The target was an ImmA/IrrE family metallo-endopeptidase from Ruminococcus.

Target sequence: MDYNICKDARIASWRCLIDCGVSELPVKPVWIAKHYGVECIDYAPLLHYGESGKVLRREDGRVQIILDPEQPETRKRITILHELGHYLLGHLDAVPLATPGDSTAWHPAEYAAEQFAISVLMPACVLWGLDIHTPVDIASVCNVSQRAARMRAERMETLYKQDRFLTHPLECQVYSQFHAFFRAAKKEKTTLSGQSGL

Starting nanobody binder, numbered sequentially along the chain: EVQLVESGGGLVQPGGSLTLSCAASGFSVGDYAMAWYRQAPGKKRELVAGISLYDFLRYMDSVKGRFTISRDNAKNSVYLQMNSLRAEDTAVYYCAASEWDDGIQDYWGQGTLVTVSS

Predicted complex (target, then binder):
């Protein structure tokens, strides 16, 4: 197994979207987690030290994501996928922070889980297919916080300048999965333009 | 100009407490992943605590329950509350900031020395 490929959070995000058959935005993080046999549990007493969530493997082998029921829904959505990212990228057994010589391993794993979560919630090729550029539109379409949408909009501007969409086979497959979604969004724009446009 | 300035280090007895502060200028701490690192003499620098770009907190195992990282966007500052200090916590502590796209720490402070000694 090529562990470098498994550490590429963008590849993992495309595989996740494909495996789950995700074809519209906003995505459904609880449903995605369930596809992998991962249960989401609102149970704040298991959260410590400012954790917004955690992923646990129980003694019986069940995998659970623990959430704070008092968190906003947009926070829960990114938290579910962040913790699922840790699980799918193999971090539950392989990311020790306690060893002095291994401090960067924790940091790369955290960024990888975050990149996975953002790429599933706000897939760049799908935003590109929708021709979406602004934080307001990203927040609306993806059901994420304004802060998360602003950060994504800034990244998308770099990607638009690079014009490097659909350069990976998995990315192309994700894009194809959203084809009906793109057509529905285009039809809505055309209807509104047609009403204003003669 | 981007700048990170740590303060609050000093000499403290085992079991004592310190609060480290990191004041940022030239960017908003709310838009970056923020972290505290430490380096003891003769050792490699290690991550102590972090706040990810999207506000996920993380701690090295040996400091969990003793240290707390926090961010104050209004003061544009990041803090490390250190309680129950031990001799092995003696190090120079650095504040660092990272942009989303590469996970590399783009900016570093000059460091503040913490000495835990009887």
């Amino acid at each position: 197994m090529d562990y470098n490929i498994c550490k590429d959070a963008r590849i993992a995000s495309w595989r996740c979207l494909i495996d789950c058959g995700v074809s519209e935005l906003p995505v459904k993080p609880v449903w995605i987690a369930k596809h992998y046999g991962v249960e989401c549990i609102d149970y704040a007493p298991l959260l410590h030290y400012g954790e917004s969530g955690k992923v646990l493997r129980r003694e019986d082998g069940r995998v659970q994501i623990i959430l704070d029921p008092e968190q906003p829904e947009t926070r829960k959505r990114i938290t579910i996928l962040h913790e699922l990212g840790h699980y799918l990228l193999g971090h539950l057994d392989a990311v020790p922070l306690a060893t002095p010589g291994d401090s960067t391993a924790w940091h790369p794993a955290e960024y990888a889980a975050e990149q996975f979560a953002i790429s599933v919630l706000m897939p760049a090729c799908v935003l590109w297919g929708l021709d979406i550029h602004t934080p307001v539109d990203i927040a609306s379409v993806c059901n994420v916080s304004q802060r998360a949408a602003r950060m994504r909009a800034e990244r998308m501007e770099t990607l638009y300048k690079q014009d490097r969409f659909l350069t990976h086979p998995l990315e192309c497959q994700v894009y194809s999965q959203f084809h009906a979604f793109f057509r529905a969004a285009k039809k809505e724009k055309t209807t509104l333009s047609g009403q204003s446009g003669l | 100009e981007v700048q990170l300035v740590e303060s609050g280090g000093g000499l403290v007895q085992p079991g004592g407490s310190l609060t480290l502060s990191c004041a940022a200028s030239g960017f908003s701490v709310g838009d970056y992943a923020m972290a505290w690192y430490r380096q003891a003499p003769g050792k490699k620098r290690e991550l102590v605590a972090g706040i990810s770009l999207y506000d996920f907190l993380r701690y090295m195992d040996s400091v969990k329950g003793r240290f707390t990282i926090s961010r104050d966007n209004a003061k544009n500052s990041v803090y490390l509350q250190m309680n129950s200090l031990r001799a092995e916590d003696t190090a120079v502590y650095y504040c660092a900031a990272s942009e989303w796209d590469d996970g590399i720490q783009d900016y570093w402070g000059q460091g503040t020395l913490v000495t835990v000694s009887s």

All structures and binding outcomes here were predicted by computation, and none was measured.

## Step 1: D55→W

The D55→W variant was predicted to engage the target far less strongly than the starting design, which remained the running best. In the binder's CDR2 loop, D55 had made a backbone hydrogen bond to target R75. With tryptophan there, the binder could not be placed reliably, so the cause of the loss was unclear.

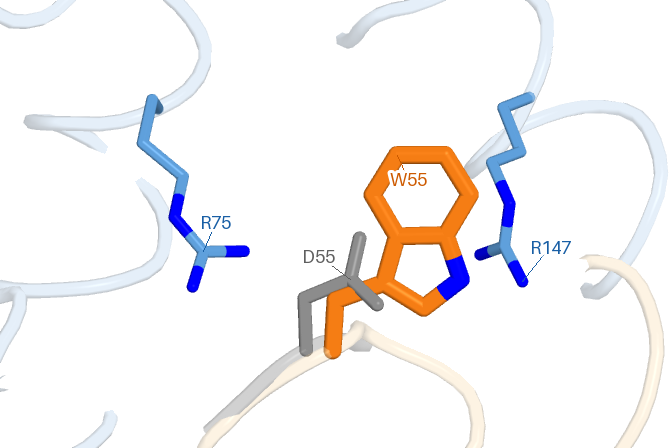
D55→W near target R75 and R147, with the old side chain gray, the new one orange and target residues blue. Throughout, dashed lines are the polar contacts of just the one model drawn; the discussion ignores those that don't recur across predictions.

## Step 2: A33→L + Y54→R

Think of A33→L + Y54→R as a large downgrade to predicted binding. A33 in CDR1 had no consistent contact, whereas Y54 in CDR2 had nestled against target I78, E114, I118, A148 and M151, with backbone hydrogen bonds to R75 and E114. Arginine plausibly suited this largely hydrophobic pocket poorly, but the discarded pair gave no dependable structure to show it.

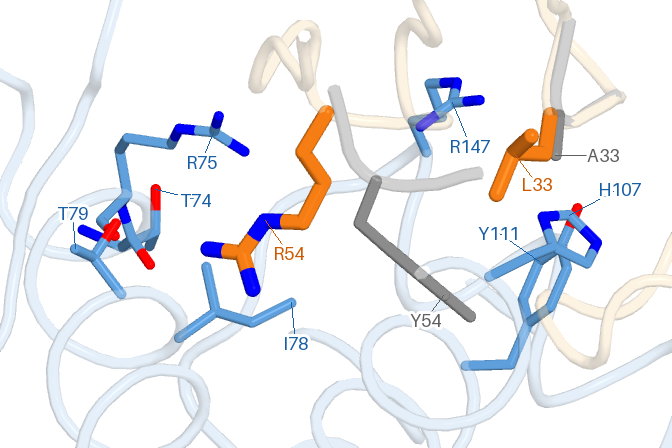
A33→L + Y54→R laid onto the earlier pose, near target R75, I78, H107, Y111 and R147.

## Step 3: G103→P

The binder with G103→P was expected to bind more avidly than the running best, and replaced it. Neither residue at this CDR3 position touched the target consistently, so contacts did not explain the gain. Proline restricts the backbone far more than glycine and may have steadied the loop.

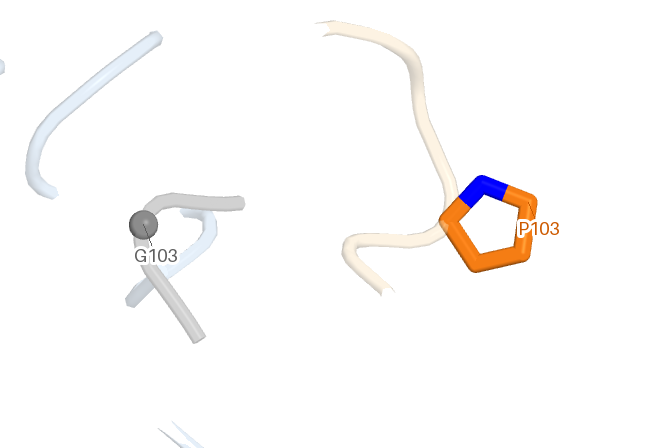
G103→P, with the earlier binder laid onto the variant's pose.

## Step 4: G50→F + S52→L

Following G50→F + S52→L, the modelled complex was far less stable, and both mutations were dropped. These small CDR2 residues had sat beside target W106, and binder S52 had hydrogen-bonded to target E114. No trustworthy arrangement emerged for the variant. Leucine lacks serine's hydroxyl, and either larger side chain could have crowded the interface.

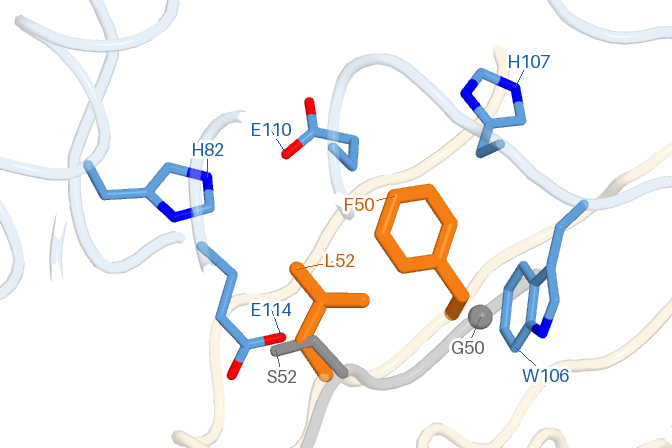
G50→F + S52→L near target H82, W106, H107, E110 and E114.

## Step 5: R58→Y + D102→S

Consider R58→Y + D102→S, which improved predicted binding and was carried forward. In CDR2, Y58 still lay against target H107, but lost arginine's hydrogen bond to it and contact with E110. In CDR3, S102 grazed target Y111 where aspartate had grazed Y3.

Elsewhere, binder P103 gained a backbone-to-backbone hydrogen bond with target W106, and binder F56 and W108 reached target S52 and T104, respectively. Binder Y37 and D106 lost contacts with target A105. The benefit may have come from this wider resettling, and neither mutation could be credited alone.

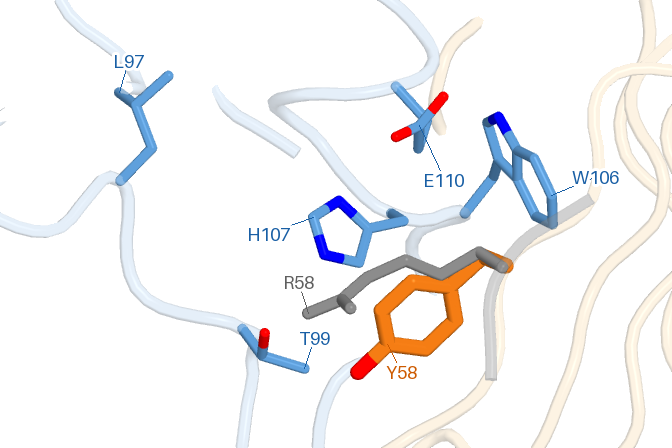
R58→Y near target W106, H107 and E110.

## Step 6: Y54→R

The binder was altered by Y54→R, and its predicted grip loosened greatly. Arginine was thus harmful even without A33→L, and was again rejected. The variant had no well-defined placement, but the likely cost was putting a positive charge among the target's I78, I118 and M151, close to its R75 and R147.

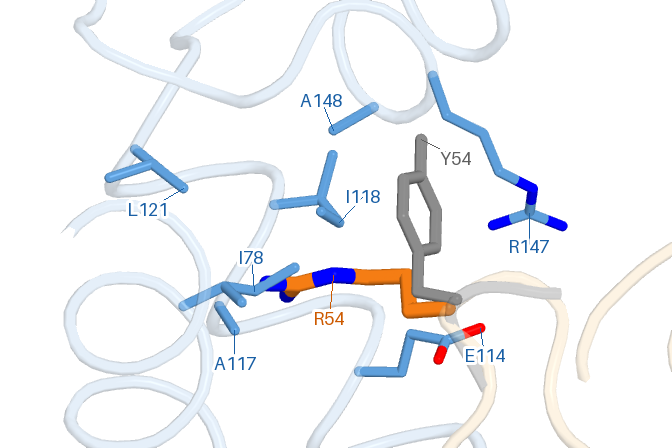
Y54→R laid onto the earlier pose, near target I78, E114, I118 and R147.

## Step 7: D31→N

The D31→N variant was computed to engage the target about as strongly as the running best, which kept D31. This CDR1 aspartate had formed a salt bridge with target R150 and rested against M151, while asparagine only brushed M151 and E154. The salt bridge seemed to offer little net benefit, perhaps because nearby target E154 also repelled the aspartate.

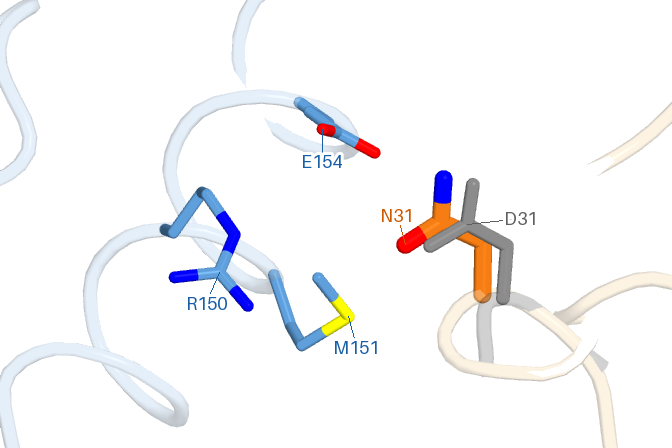
D31→N near target R150, M151 and E154.

## Step 8: F56→S + Y58→E

F56→S + Y58→E amounted to a severe downgrade in predicted binding and was set aside. The ring of binder F56 had fitted among target S52, R75, I78, T79 and H82, while binder Y58 had leaned on target H107. Serine could hardly fill the same space, and glutamate might have been repelled by target E110. Without a reliable model of the complex, both explanations remained conjecture.

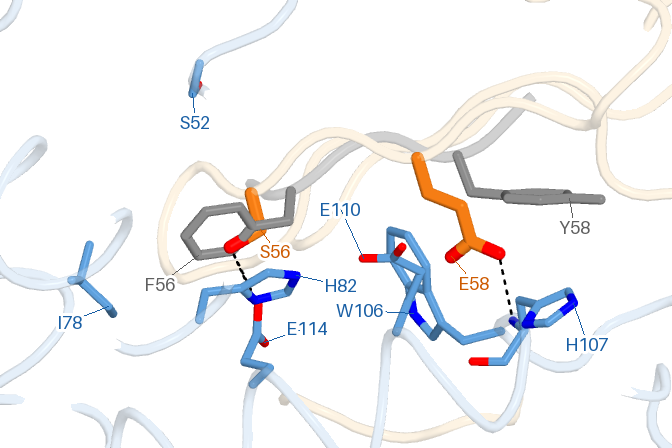
F56→S + Y58→E near target I78, H82, H107 and E110.

## Step 9: A33→I + L57→I

With A33→I + L57→I, the binder was expected to bind more avidly, and it became the running best. I33 reached target W106 and Y111, giving those aromatic rings a hydrophobic partner where alanine had made no lasting contact. I57 only skimmed target Y49 and G50, whereas leucine had packed against the latter. Binder Y58 also gained contact with target W106. The added packing was a plausible source of the gain, although neither mutation was tested alone.

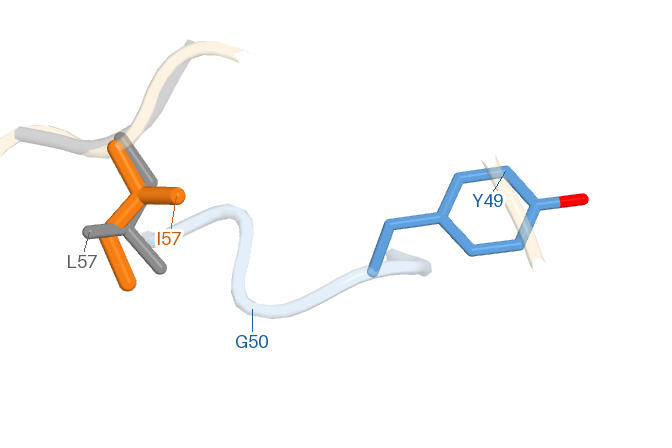
L57→I near target Y49 and G50.

## Step 10: I33→L + Y54→V

After I33→L + Y54→V, the complex was predicted to be less stable, so the running best stood. L33 preserved the contacts with target W106 and Y111. V54 still met target R75, I78, E114 and A148, but no longer reached I118 or M151. Binder positions 53 and 54 both lost backbone hydrogen bonds to target E114, and Y58 parted from target W106. These changes suggested that valine fitted the pocket poorly, without excluding a cost from leucine.

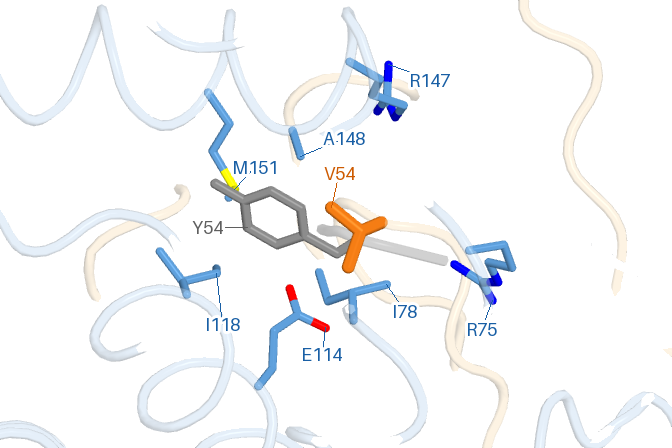
Y54→V near target I78, E114, I118, A148 and M151.

## Step 11: Y54→Q + D55→Y

Consider Y54→Q + D55→Y, which left predicted binding about the same and was not adopted. Q54 kept both backbone hydrogen bonds and the packing against target I78, E114 and I118, but lost A148 and M151. Y55 retained the backbone bond to target R75 and traded aspartate's salt bridge with R147 for a hydrogen bond and packing. Binder R71 also no longer sat near the like-charged target R147. Gains around that arginine may have offset losses in the pocket.

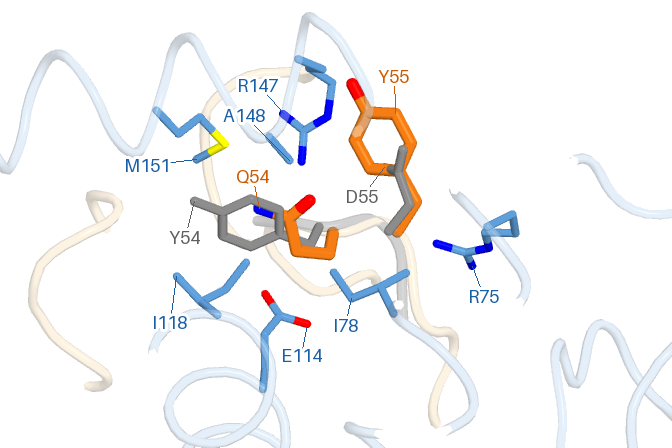
Y54→Q + D55→Y near target R75, I78, E114, I118 and R147.

## Step 12: Y54→H

Altering the binder by Y54→H sharply loosened its modelled grip, and tyrosine stayed. Histidine made the same backbone hydrogen bonds and touched the same five pocket residues, so the contacts did not account for the drop. A smaller, more polar ring can meet the same neighbours without interacting as favorably.

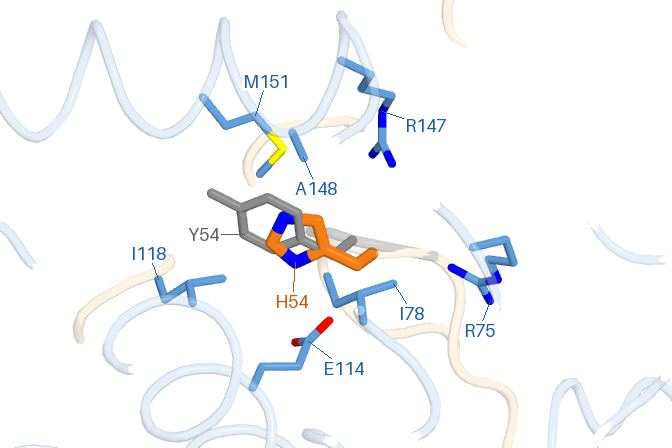
Y54→H near target R75, I78, E114, I118, A148 and M151.

## Step 13: P103→M

The P103→M variant was predicted to engage the target about as strongly as the running best, which retained proline. Both residues touched target Y111 and made the backbone-to-backbone hydrogen bond with W106, while methionine exchanged contact with target M1 for I5 and P108. Proline's rigidity therefore appeared dispensable in this background.

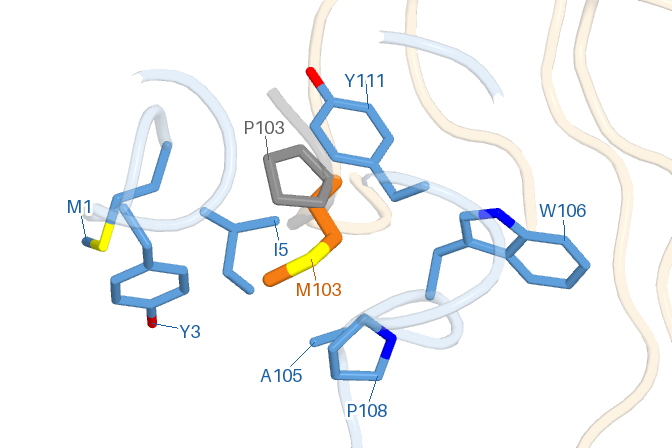
P103→M near target M1, I5, W106, P108 and Y111.

## Step 14: Y54→N + Y58→M

Think of Y54→N + Y58→M as a major downgrade to computed binding. The rejected pair removed one ring from the pocket around target I118 and another from target W106, H107 and E110. No convincing bound arrangement was found. Short, polar asparagine probably replaced little of tyrosine's packing, though methionine's share of the loss was unknown.

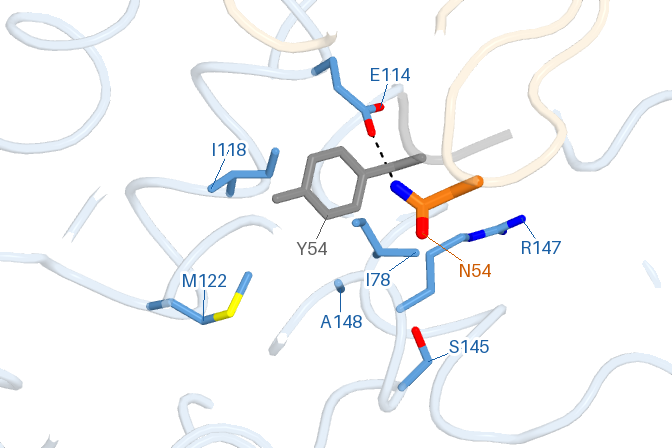
Y54→N near target I78, E114, I118 and A148.

## Step 15: F56→N + D101→Y

The binder with F56→N + D101→Y was expected to bind far less avidly than the running best, and was not kept. Of phenylalanine's target partners, N56 retained only H82, adding a hydrogen bond to it. In CDR3, Y101 lay against target R155, whereas aspartate had just brushed Y111. Among other shifts, binder L53 lost its backbone hydrogen bond to target E114. The new contacts apparently could not replace the ring's broad packing, although either mutation may have contributed.

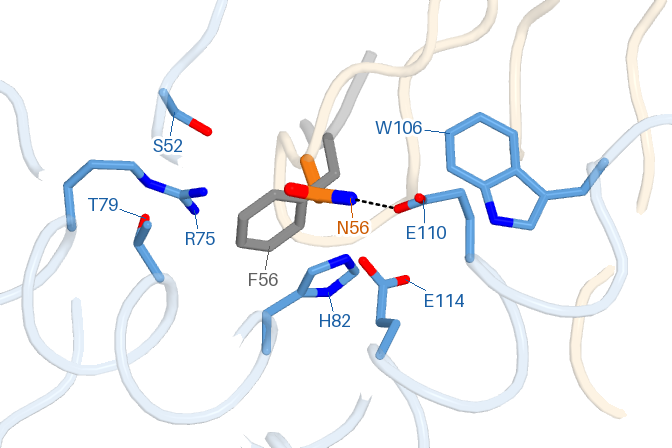
F56→N near target S52, R75, T79 and H82.

## Step 16: Y54→K

Following Y54→K, the predicted complex was much less stable, and the running best was unchanged. The binder's position was too uncertain to assign new contacts. Like arginine, lysine presumably brought an unwelcome positive charge into the mostly nonpolar pocket that tyrosine had occupied, despite nearby target E114.

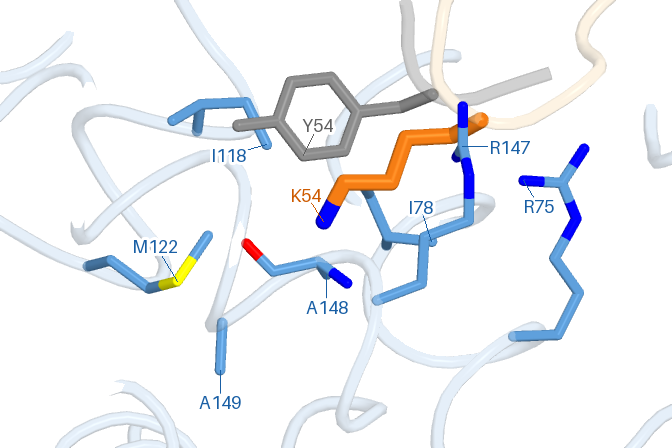
Y54→K laid onto the earlier pose, near target R75, I78, I118 and R147.

## What the predictions favored

The best design overall came from step 9 and carried A33→I + L57→I + R58→Y + D102→S + G103→P. It was predicted to bind far better than the start, with a confidently modelled interface.

Its sequence: EVQLVESGGGLVQPGGSLTLSCAASGFSVGDYIMAWYRQAPGKKRELVAGISLYDFIYYMDSVKGRFTISRDNAKNSVYLQMNSLRAEDTAVYYCAASEWDSPIQDYWGQGTLVTVSS

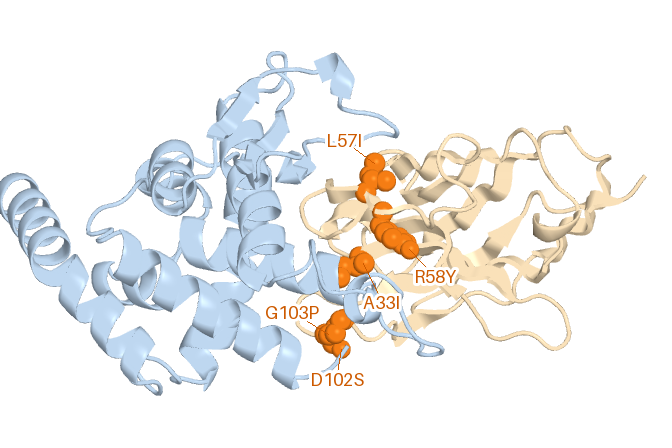
The whole final complex, with the target pale blue, the binder pale orange and side chains that differ from the start as orange spheres.

The predictions favored an interface built around the binder's CDR2, with tyrosine at 54 in the pocket of target I78, I118, A148 and M151, and phenylalanine at 56 against target R75, T79 and H82. A small hydrogen-bonding serine at 52 and backbone bonds from positions 53 to 55 tied the loop to target E114, R75 and R147.

Around target W106, H107 and Y111, the favored design offered hydrophobic isoleucine at 33 and aromatic tyrosine at 58, though each arrived with a second mutation. At binder position 103, proline outperformed glycine and methionine later did about as well as proline, while position 31 did not need its charge.

The clearest things to avoid were arginine, lysine or histidine at binder position 54 and tryptophan at 55. Paired mutations also argued against bulk at 50 and 52, valine or asparagine at 54, and small polar residues at 56. Glutamine at 54 held level alongside tyrosine at 55, but the safest predicted choice was to keep both Y54 and F56.